# Designing a minibinder against an SLH domain-containing protein

The target is an SLH domain-containing protein from Eubacteriales.

Target sequence: MEQGLTDTFHPDTPATRADTVTYLWKLAGKPSANDTVTFTDVAPGTEYADAVAWAVEQGITSGTSATTFSPDTTCTRGQIVTFLYRNFAE

Starting binder, 88 residues: SKKKEKLRKQVGFIAEELGDEELKNLFEELVNAKDKEEAKKIIYKILDYARGVPAKALILIFAFLFDVAKVFKMGDIEIFEKFIKEQQ

In silico complex, binder last:
């Protein structure tokens, strides 16, 4: 029914902080983390909660405060490539 | 080698996730590059293509390219710096 609308929503959808760590986690083979995260804005049991826990444990990312991760904050293309450069280029 | 085998598994995942046959072919060409010089030429082709891809695709592309750069022992990441500056 709304195939045209769903097609137009996918190509230009912004990436979020949750998207970023989730894709990295999946690319790594969905590794387990030893601990769960305690950020108030990361619900337990969500798929990205596992990715966030892994990414924080690996030192790839950190919270935006002591208690927040800001999973829905969008990242620009520049923020994405700069972030990856800092973490994976050597 | 086992490092190249890991890269080929990553190509499979990225291709399935993005549904982009052209990018898949470029990644396969890259993993099968004979040396550092050939790999660099293919990376430039991928970066040219990447200028038109969605942000989520950039996540997977760059994570993969950095792994490739390690396997080919490129050392210098100058080839990525122009693209990164263009995104600022």
């Amino acid at each position: 029914m709304e195939q045209g609308l769903t097609d137009t929503f996918h190509p230009d959808t912004p990436a979020t902080r949750a998207d970023t760590v989730t894709y990295l986690w999946k690319l790594a083979g969905k590794p387990s983390a030893n601990d769960t995260v305690t950020f108030t804005d990361v619900a337990p049991g969500t798929e990205y909660a596992d990715a966030v826990a892994w990414a924080v444990e690996q030192g790839i990312t950190s919270g935006t405060s002591a208690t927040t991760f800001s999973p829905d904050t969008t990242c620009t293309r520049g923020q994405i490539v700069t972030f990856l450069y800092r973490n994976f280029a050597e | 080698s086992k490092k190249k085998e890991k890269l080929r598994k990553q190509v499979g995942f990225i291709a399935e996730e993005l549904g982009d046959e052209e990018l898949k072919n470029l990644f396969e060409e890259l993993v099968n590059a004979k040396d550092k010089e050939e790999a660099k030429k293919i990376i430039y082709k991928i970066l040219d293509y990447a200028r038109g891809v969605p942000a989520k695709a950039l996540i997977l592309i760059f994570a993969f390219l950095f792994d490739v750069a390690k396997v080919f022992k490129m050392g210098d990441i100058e080839i990525f710096e122009k693209f990164i500056k263009e995104q600022q």

Every structure and every effect on binding described here was computed, by scoring the interfaces of a structure prediction model, and none was measured.

1. From what the model says, F13I/E17K likely diminishes binding. Both residues sit on the binder's first helix. In the starting design, Phe13 packs against the target's Lys26 and Leu27, while Glu17 packs on Tyr23 and hydrogen-bonds to it. After the change, Ile13 rests on Glu2 instead, and Lys17 reaches the backbone of Leu5 and Asp7. The whole binder shifts, and Gln10 and Ile14 lose Leu27. Isoleucine is smaller than phenylalanine and not aromatic, which may weaken the hold on Leu27, but the two mutations can't be separated. The starting design remains the current lead.

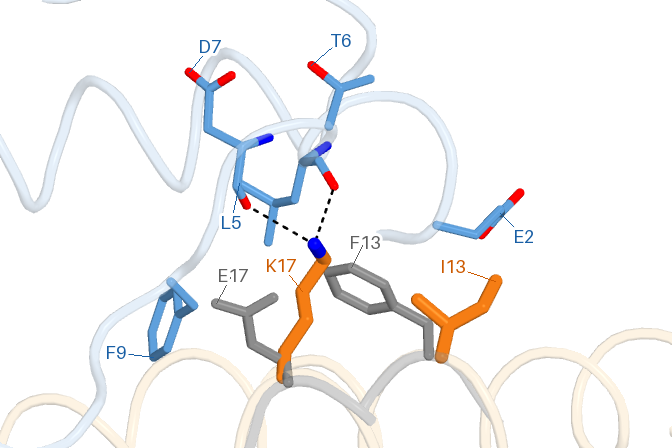
F13I and E17K near the target's Glu2, Leu5, Thr6, Asp7 and Phe9, with the old side chains in gray, the new ones in orange and the target in blue. Dashes in these pictures mark polar contacts in a single prediction; the text goes by what most predictions agree on, which may be fewer bonds.

2. For E17G/I59M, predicted binding to the target is far lower. Glu17 is the Tyr23 partner on helix 1, and Ile59, on helix 4, nestles among the target's Thr20, Tyr23, Leu24 and Ile80. With both changed, the model no longer settles on a trustworthy placement, so there are no new contacts to read. Glycine has no side chain to offer Tyr23, which may be part of the problem, though I59M could matter as much. The lead is unchanged.

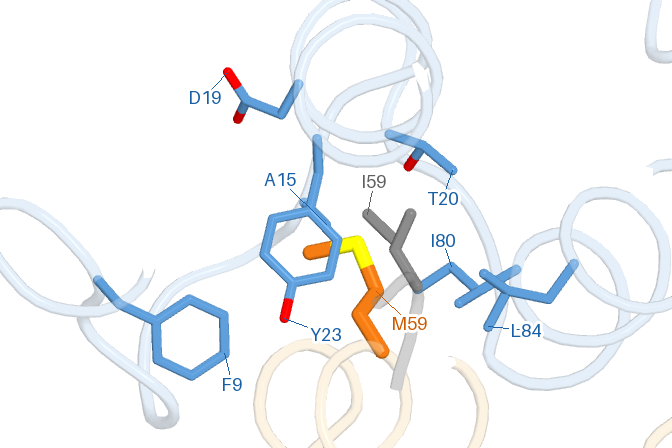
I59M beside the target's Thr20, Tyr23 and Ile80.

3. Curator note — with K45R/A55S in place, the binder plausibly binds the target better, by the model's estimate. Residue 45, on helix 3, touches nothing on the target as either lysine or arginine. Residue 55, at the start of helix 4, grazes Ala15, Arg77 and Ile80 both before and after. Serine is small like alanine, so it probably fits the same space, but the contacts don't explain the gain. Both mutations are carried forward in the new current lead.

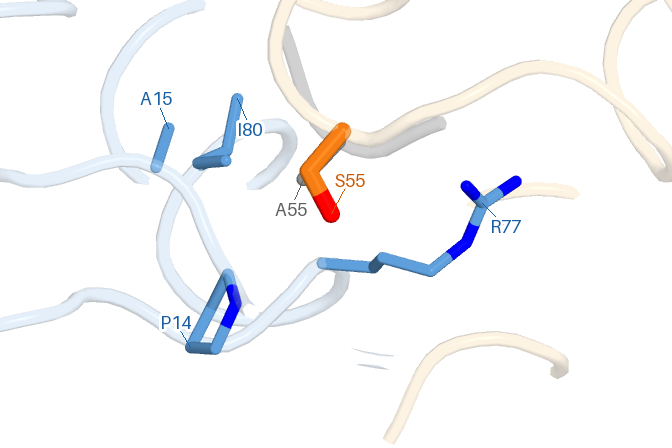
A55S near the target's Pro14, Ala15, Arg77 and Ile80.

4. From what the model says, E17M/K70Y likely diminishes binding sharply. In the current lead, Glu17 packs on Tyr23, and Met17 still does. At the far end of helix 4, the side chain of Lys70 hydrogen-bonds to the backbone of Phe88, whereas Tyr70 makes no lasting contact. Phe66, one turn earlier, also loses Ala89. Methionine can't replace glutamate's charge or polarity, which may count near Tyr23's hydroxyl, but the lost Lys70 bond is an equally good suspect. The lead stays.

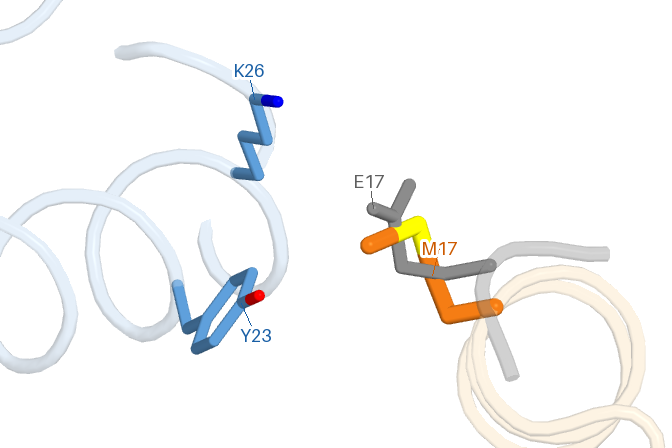
E17M facing the target's Tyr23 and Lys26.

5. For K36E/R51K/I77M/E78S, predicted binding to the target is steady. Residues 36 and 78 touch nothing on the target before or after. Lys51, on helix 3, gains a hydrogen bond from its own backbone to Arg77, where Arg51 made only light contact. In the loop before helix 5, Ile77 packs on Tyr85, while Met77 brushes Tyr85 and Ala89. Phe80 now packs on Tyr85 too, so small gains and losses may cancel. None of the four is carried forward.

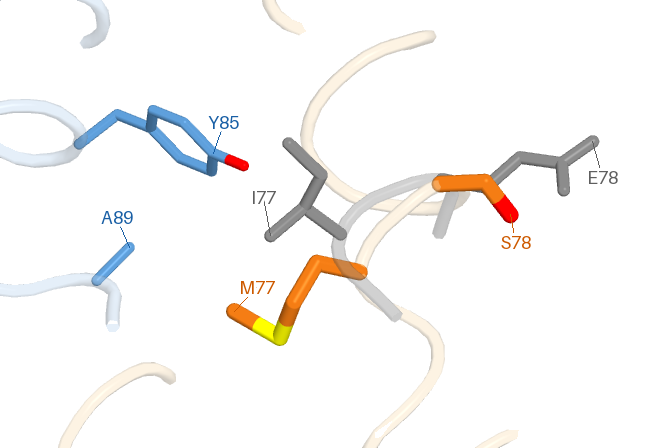
I77M and E78S near the target's Tyr85 and Ala89.

6. Curator note — with E17Q/L60Y/Q88M in place, the binder plausibly binds the target far worse, according to the prediction. Gln17 loses Tyr23 altogether. Tyr60, on helix 4, keeps the contacts Leu60 had with Tyr23 and Leu27. Near the binder's end, Gln88 had hydrogen-bonded to Thr82, and Met88 only grazes Gly78. Methionine's nonpolar side chain can't readily replace that hydrogen bond, a likely part of the loss, though the three mutations came together. The lead is unchanged.

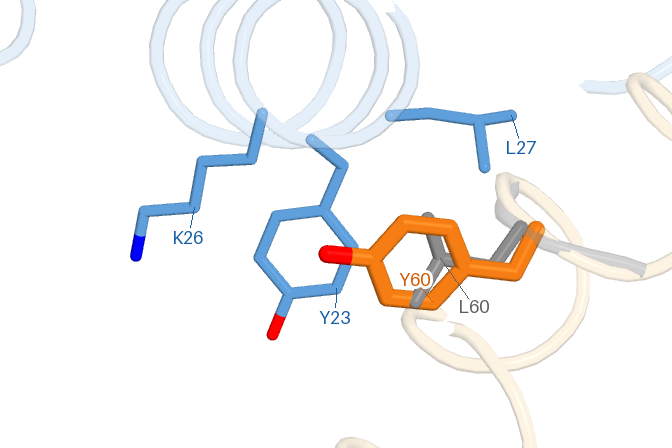
L60Y against the target's Tyr23, Lys26 and Leu27.

7. From what the model says, K3E/K9R/P54S/F66L likely enhances binding. Residues 3 and 9, on helix 1, have no target contact in either form. In the loop before helix 4, Pro54 barely meets Arg77, while Ser54 lies lightly against Phe9, Pro11, Asp12 and Arg77. Leu66 keeps all of Phe66's packing on Leu84, Tyr85, Phe88 and Ala89, perhaps because it is still large and greasy enough. Gln10's side chain also gains a hydrogen bond to the backbone of Leu27. Which mutation helps is unclear, and all four join the new current lead.

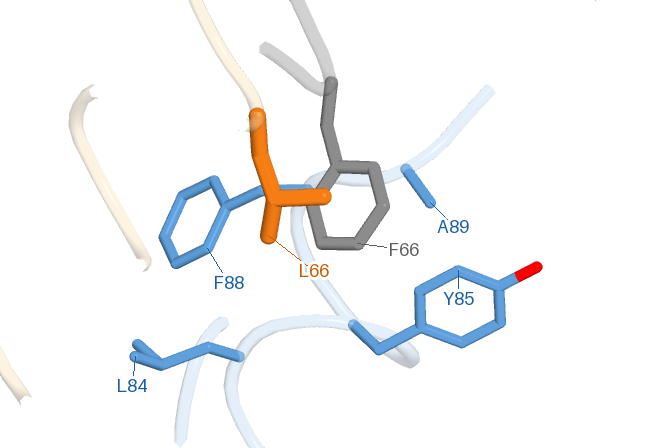
F66L among the target's Leu84, Tyr85, Phe88 and Ala89.

8. For Y49L/F64I, predicted binding to the target is about level with the lead. Tyr49, on helix 3, has no steady contact, and Leu49 only skims Phe9. On helix 4, Phe64 barely meets Leu27, while Ile64 packs on it. Elsewhere, Leu23 gains Phe9, but Gln10 loses its hydrogen bond to Leu27 and Lys56 its salt bridge with Asp19. The added greasy contact is probably offset by those polar losses. Neither mutation is kept.

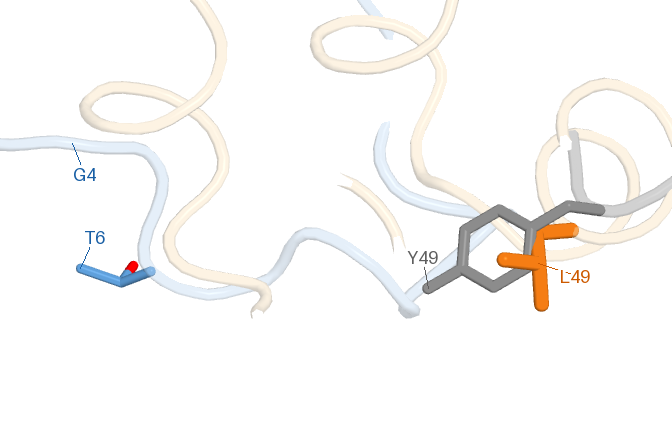
Y49L near the target's Gly4 and Thr6.

9. Curator note — with L18F/L60Y/K70R/Q88S in place, the binder plausibly binds the target worse, in the model's view. Phe18, on helix 1, now packs on Thr8, and Tyr60 covers both Tyr23 and Leu27, where Leu60 held only Tyr23. Against that, Arg70 gives up Lys70's hydrogen bond to the backbone of Phe88, and Ser88 loses Thr82. Glu17 drops Tyr23, and Lys56 its salt bridge with Asp19. Serine is shorter than glutamine, which may be why Thr82 is lost. The lead stays.

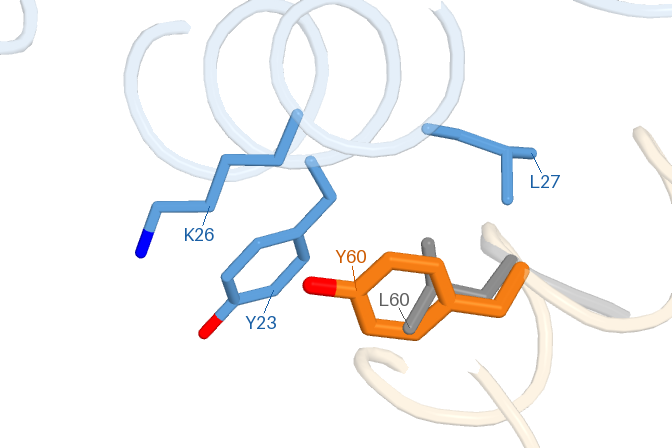
L60Y, this time tried with three other mutations, near the target's Tyr23, Lys26 and Leu27.

10. From what the model says, Q10N/L58Q/K70R/F83L likely diminishes binding by a wide margin. Asn10 still packs on Leu27 but loses the hydrogen bond to its backbone, plausibly because asparagine is shorter than glutamine. On helix 4, Gln58 gains a hydrogen bond to Arg77 but gives up Val81. Arg70 keeps Phe88 only by packing, and Leu83, on helix 5, still packs on Val81. The binder also shifts, and Ala50's backbone loses Arg77. With four mutations at once, no single one can be blamed, and the lead is unchanged.

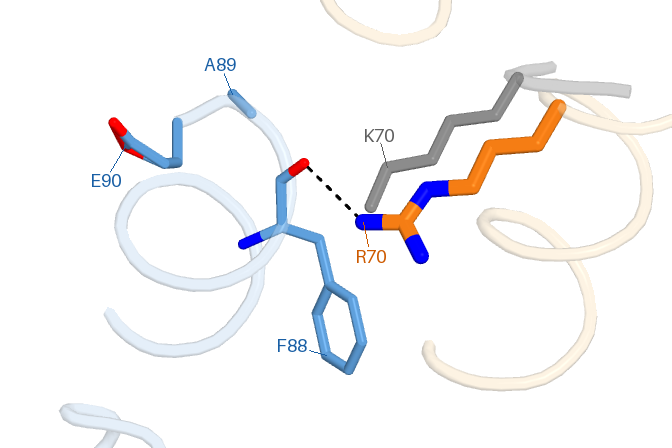
K70R near the target's Phe88, Ala89 and Glu90.

11. For K6R/N25R/I77M, predicted binding to the target is higher. Residues 6 and 25, on the first two helices, touch nothing on the target in either form. At position 77, isoleucine packs on Tyr85, and methionine packs on both Tyr85 and Ala89. Methionine's longer, flexible side chain may account for the extra reach. Ile59 loses Leu24 along the way. I77M made little difference in its earlier company, so its share here is uncertain. All three mutations are carried into the new current lead.

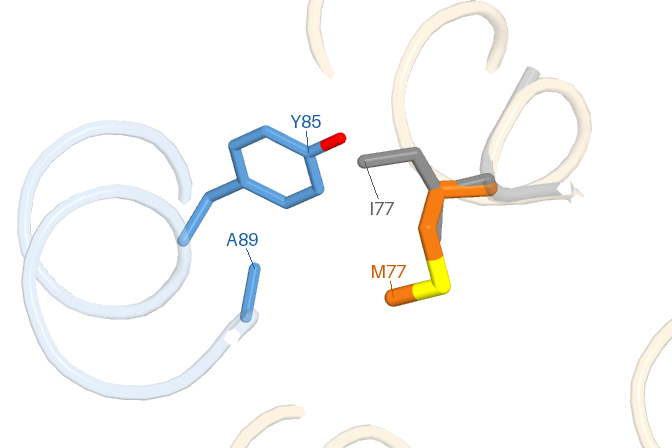
I77M against the target's Tyr85 and Ala89.

12. Curator note — with L18P/L60Y/A63L/Q87I in place, the binder plausibly binds the target far worse, as predicted. In the lead, Leu18 skims Thr6, Asp7 and Thr8, Leu60 packs on Tyr23 and Leu27, Ala63 on Leu84, and Gln87 hydrogen-bonds to Arg77 while packing on Val81. The variant has no reliable placement, so none of these contacts can be followed. Proline tends to break helices, and position 18 is in one, so L18P is a reasonable suspect, though not an isolated one. The lead stays.

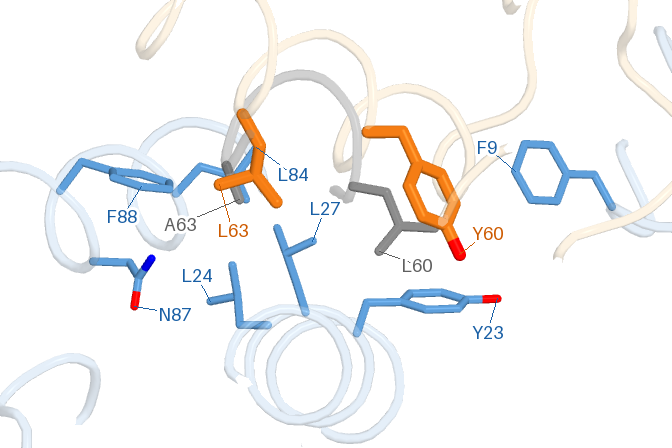
A63L and L60Y near the target's Tyr23, Leu27, Leu84 and Phe88.

13. From what the model says, R51E/S54W likely diminishes binding greatly. Glu51 forms a hydrogen bond to Arg77 through its backbone, where Arg51 made only light contact. Ser54 in the lead shares a backbone-to-backbone hydrogen bond with Thr8 and packs on His10. Trp54 loses both, and its side chain bonds to the backbone of Leu5 instead. Tryptophan is far bulkier than serine and may not fit this close to the target. The two mutations aren't separated, and the lead is unchanged.

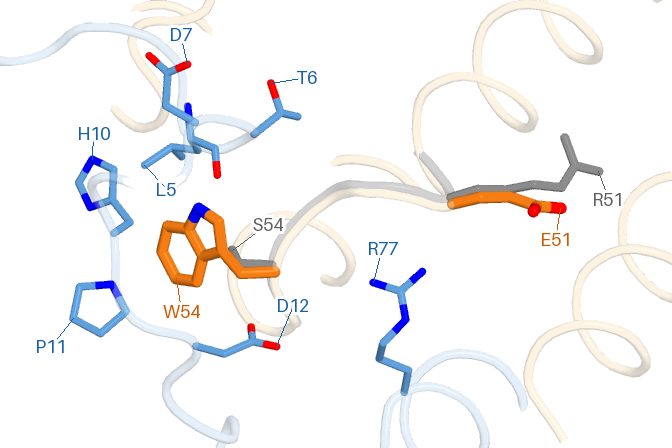
S54W and R51E near the target's Leu5, Thr6, His10 and Arg77.

14. For L18E/A57Y/Q87D, predicted binding to the target is far lower. Glu18 loses the light contacts near Asp7, and Tyr57, on helix 4, no longer packs on Thr8 as Ala57 did. Asp87 forms a salt bridge with Arg77 but gives up Val81. Glu17 also loses Tyr23, and Gln88 loses Thr82. Glutamate near Asp7 puts like charges together, which may contribute. The new salt bridge evidently doesn't make up for the rest, and the lead stays.

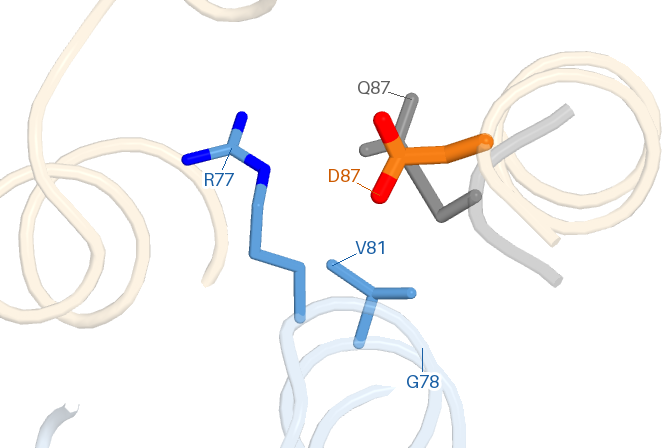
Q87D facing the target's Arg77, Gly78 and Val81.

15. Curator note — with D20E/L60M/K70F in place, the binder plausibly binds the target worse, going by the prediction. Asp20, in the loop after helix 1, hydrogen-bonds to Thr8 and packs on it, and Glu20 does neither. Met60 holds Tyr23 but not Leu27, and Phe70 loses Glu90. Glu17 and Met77 also lose contacts, with Tyr23 and Ala89. Phenylalanine has no charge to offer Glu90, a possible part of the drop. None of the three is kept.

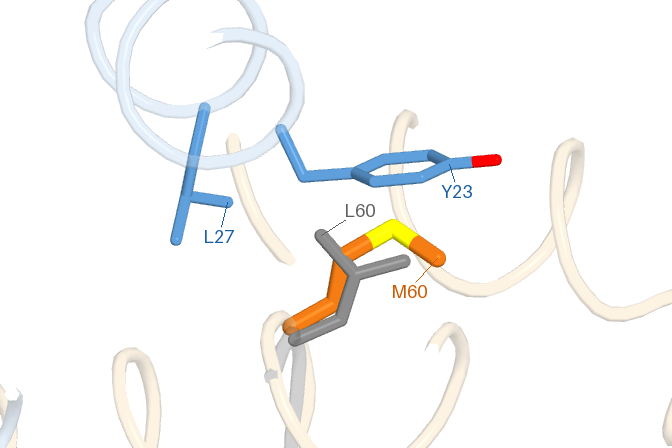
L60M near the target's Tyr23 and Leu27.

16. From what the model says, L18T/K56L/L58K/L66M likely diminishes binding severely. In the lead, Lys56 packs on Ala15 and Tyr23, Leu58 on Arg77 and Val81, and Leu66 on Leu84, Tyr85, Phe88 and Ala89. The variant yields no dependable placement, so the fate of each contact is unknown. Lys58 would put a positive charge beside Arg77, which probably repels it, but three other mutations came along. The lead is unchanged.

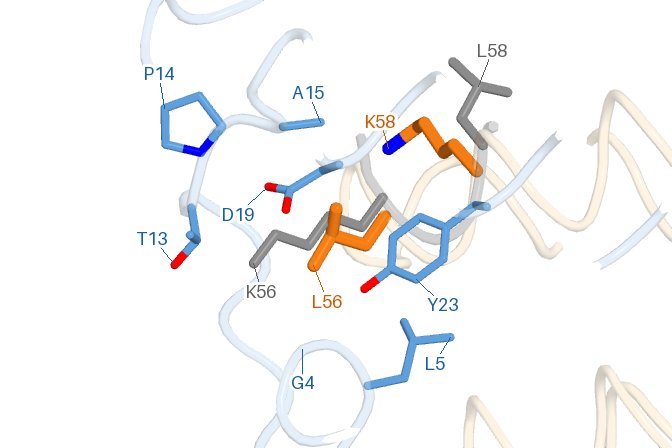
K56L and L58K near the target's Pro14, Ala15, Asp19 and Tyr23.

17. For G52D/S55D/L66V/M77I, predicted binding to the target is much lower. Asp55 looks busy, with a salt bridge to Arg77 and a side-chain hydrogen bond to the backbone of Ala15. Asp52, on helix 3, only grazes Phe9. Val66 keeps Phe88 but loses Leu84, Tyr85 and Ala89, likely because valine is smaller than leucine. Ile77 merely brushes Tyr85, and Glu17 loses Tyr23. The new polar contacts don't offset the losses, and the lead stays.

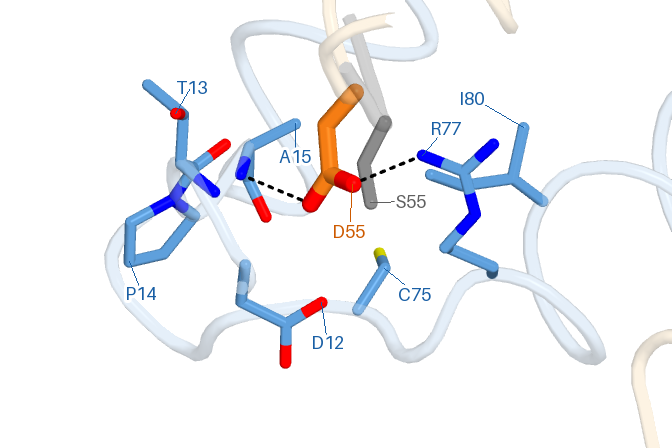
S55D near the target's Pro14, Ala15, Arg77 and Ile80.

18. Curator note — with S55R/K56N/M77I/F80I in place, the binder plausibly binds the target much worse, by the model's reckoning. In the lead, Ser55 sits lightly by Ala15, Arg77 and Ile80, Lys56 packs on Ala15 and Tyr23, and Met77 and Phe80 both pack on Tyr85. Here again the model finds no convincing placement. Arg55 would bring a bulky positive charge close to Arg77, a plausible source of strain, but the mutations can't be told apart. The lead is unchanged.

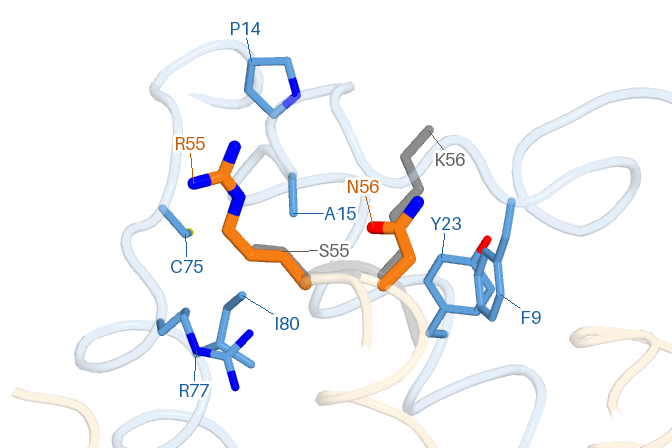
K56N and S55R near the target's Ala15, Tyr23, Arg77 and Ile80.

The overall best is therefore the lead from variant 11, which carries K3E/K6R/K9R/N25R/K45R/P54S/A55S/F66L/I77M. Its predicted binding is far better than the starting design's.

Final design: SKEKERLRRQVGFIAEELGDEELKRLFEELVNAKDKEEAKKIIYRILDYARGVSSKALILIFAFLLDVAKVFKMGDMEIFEKFIKEQQ

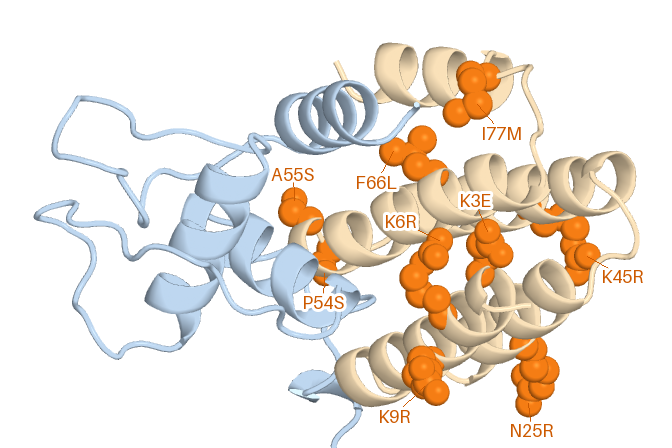
The whole final complex, with the target in pale blue, the binder in pale orange and the side chains that differ from the start as orange spheres.

What this target wants, as far as the predictions favor anything, is a greasy core with a few well-placed polar contacts around it. On helix 4, Ile59, Leu60, Phe62 and Leu66 cover a strip from Tyr23 and Leu27 to Leu84 and Phe88. Leucine is the best choice seen at 66, since valine and methionine appear only in variants that fall far behind. Leu60 is also best left alone, as tyrosine and methionine there never come with a gain. Methionine suits 77, next to Tyr85 and Ala89, though its benefit isn't isolated.

Among the polar positions, the predictions favor keeping Glu17 for Tyr23, Gln10 for the backbone of Leu27, Lys70 for the target's tail, and Gln87 and Gln88 for Arg77 and Thr82. Every replacement tried at these five sits in a losing variant, always with other mutations. Small residues look right at 54 and 55, where serine appears in the leads and tryptophan, aspartate and arginine only in large losses.

Things to avoid, with the same caution, are proline within helix 1, added positive charge beside Arg77, and trading greasy packing for a lone new salt bridge. Charge changes away from the interface accompany several gains, but the contacts don't show why.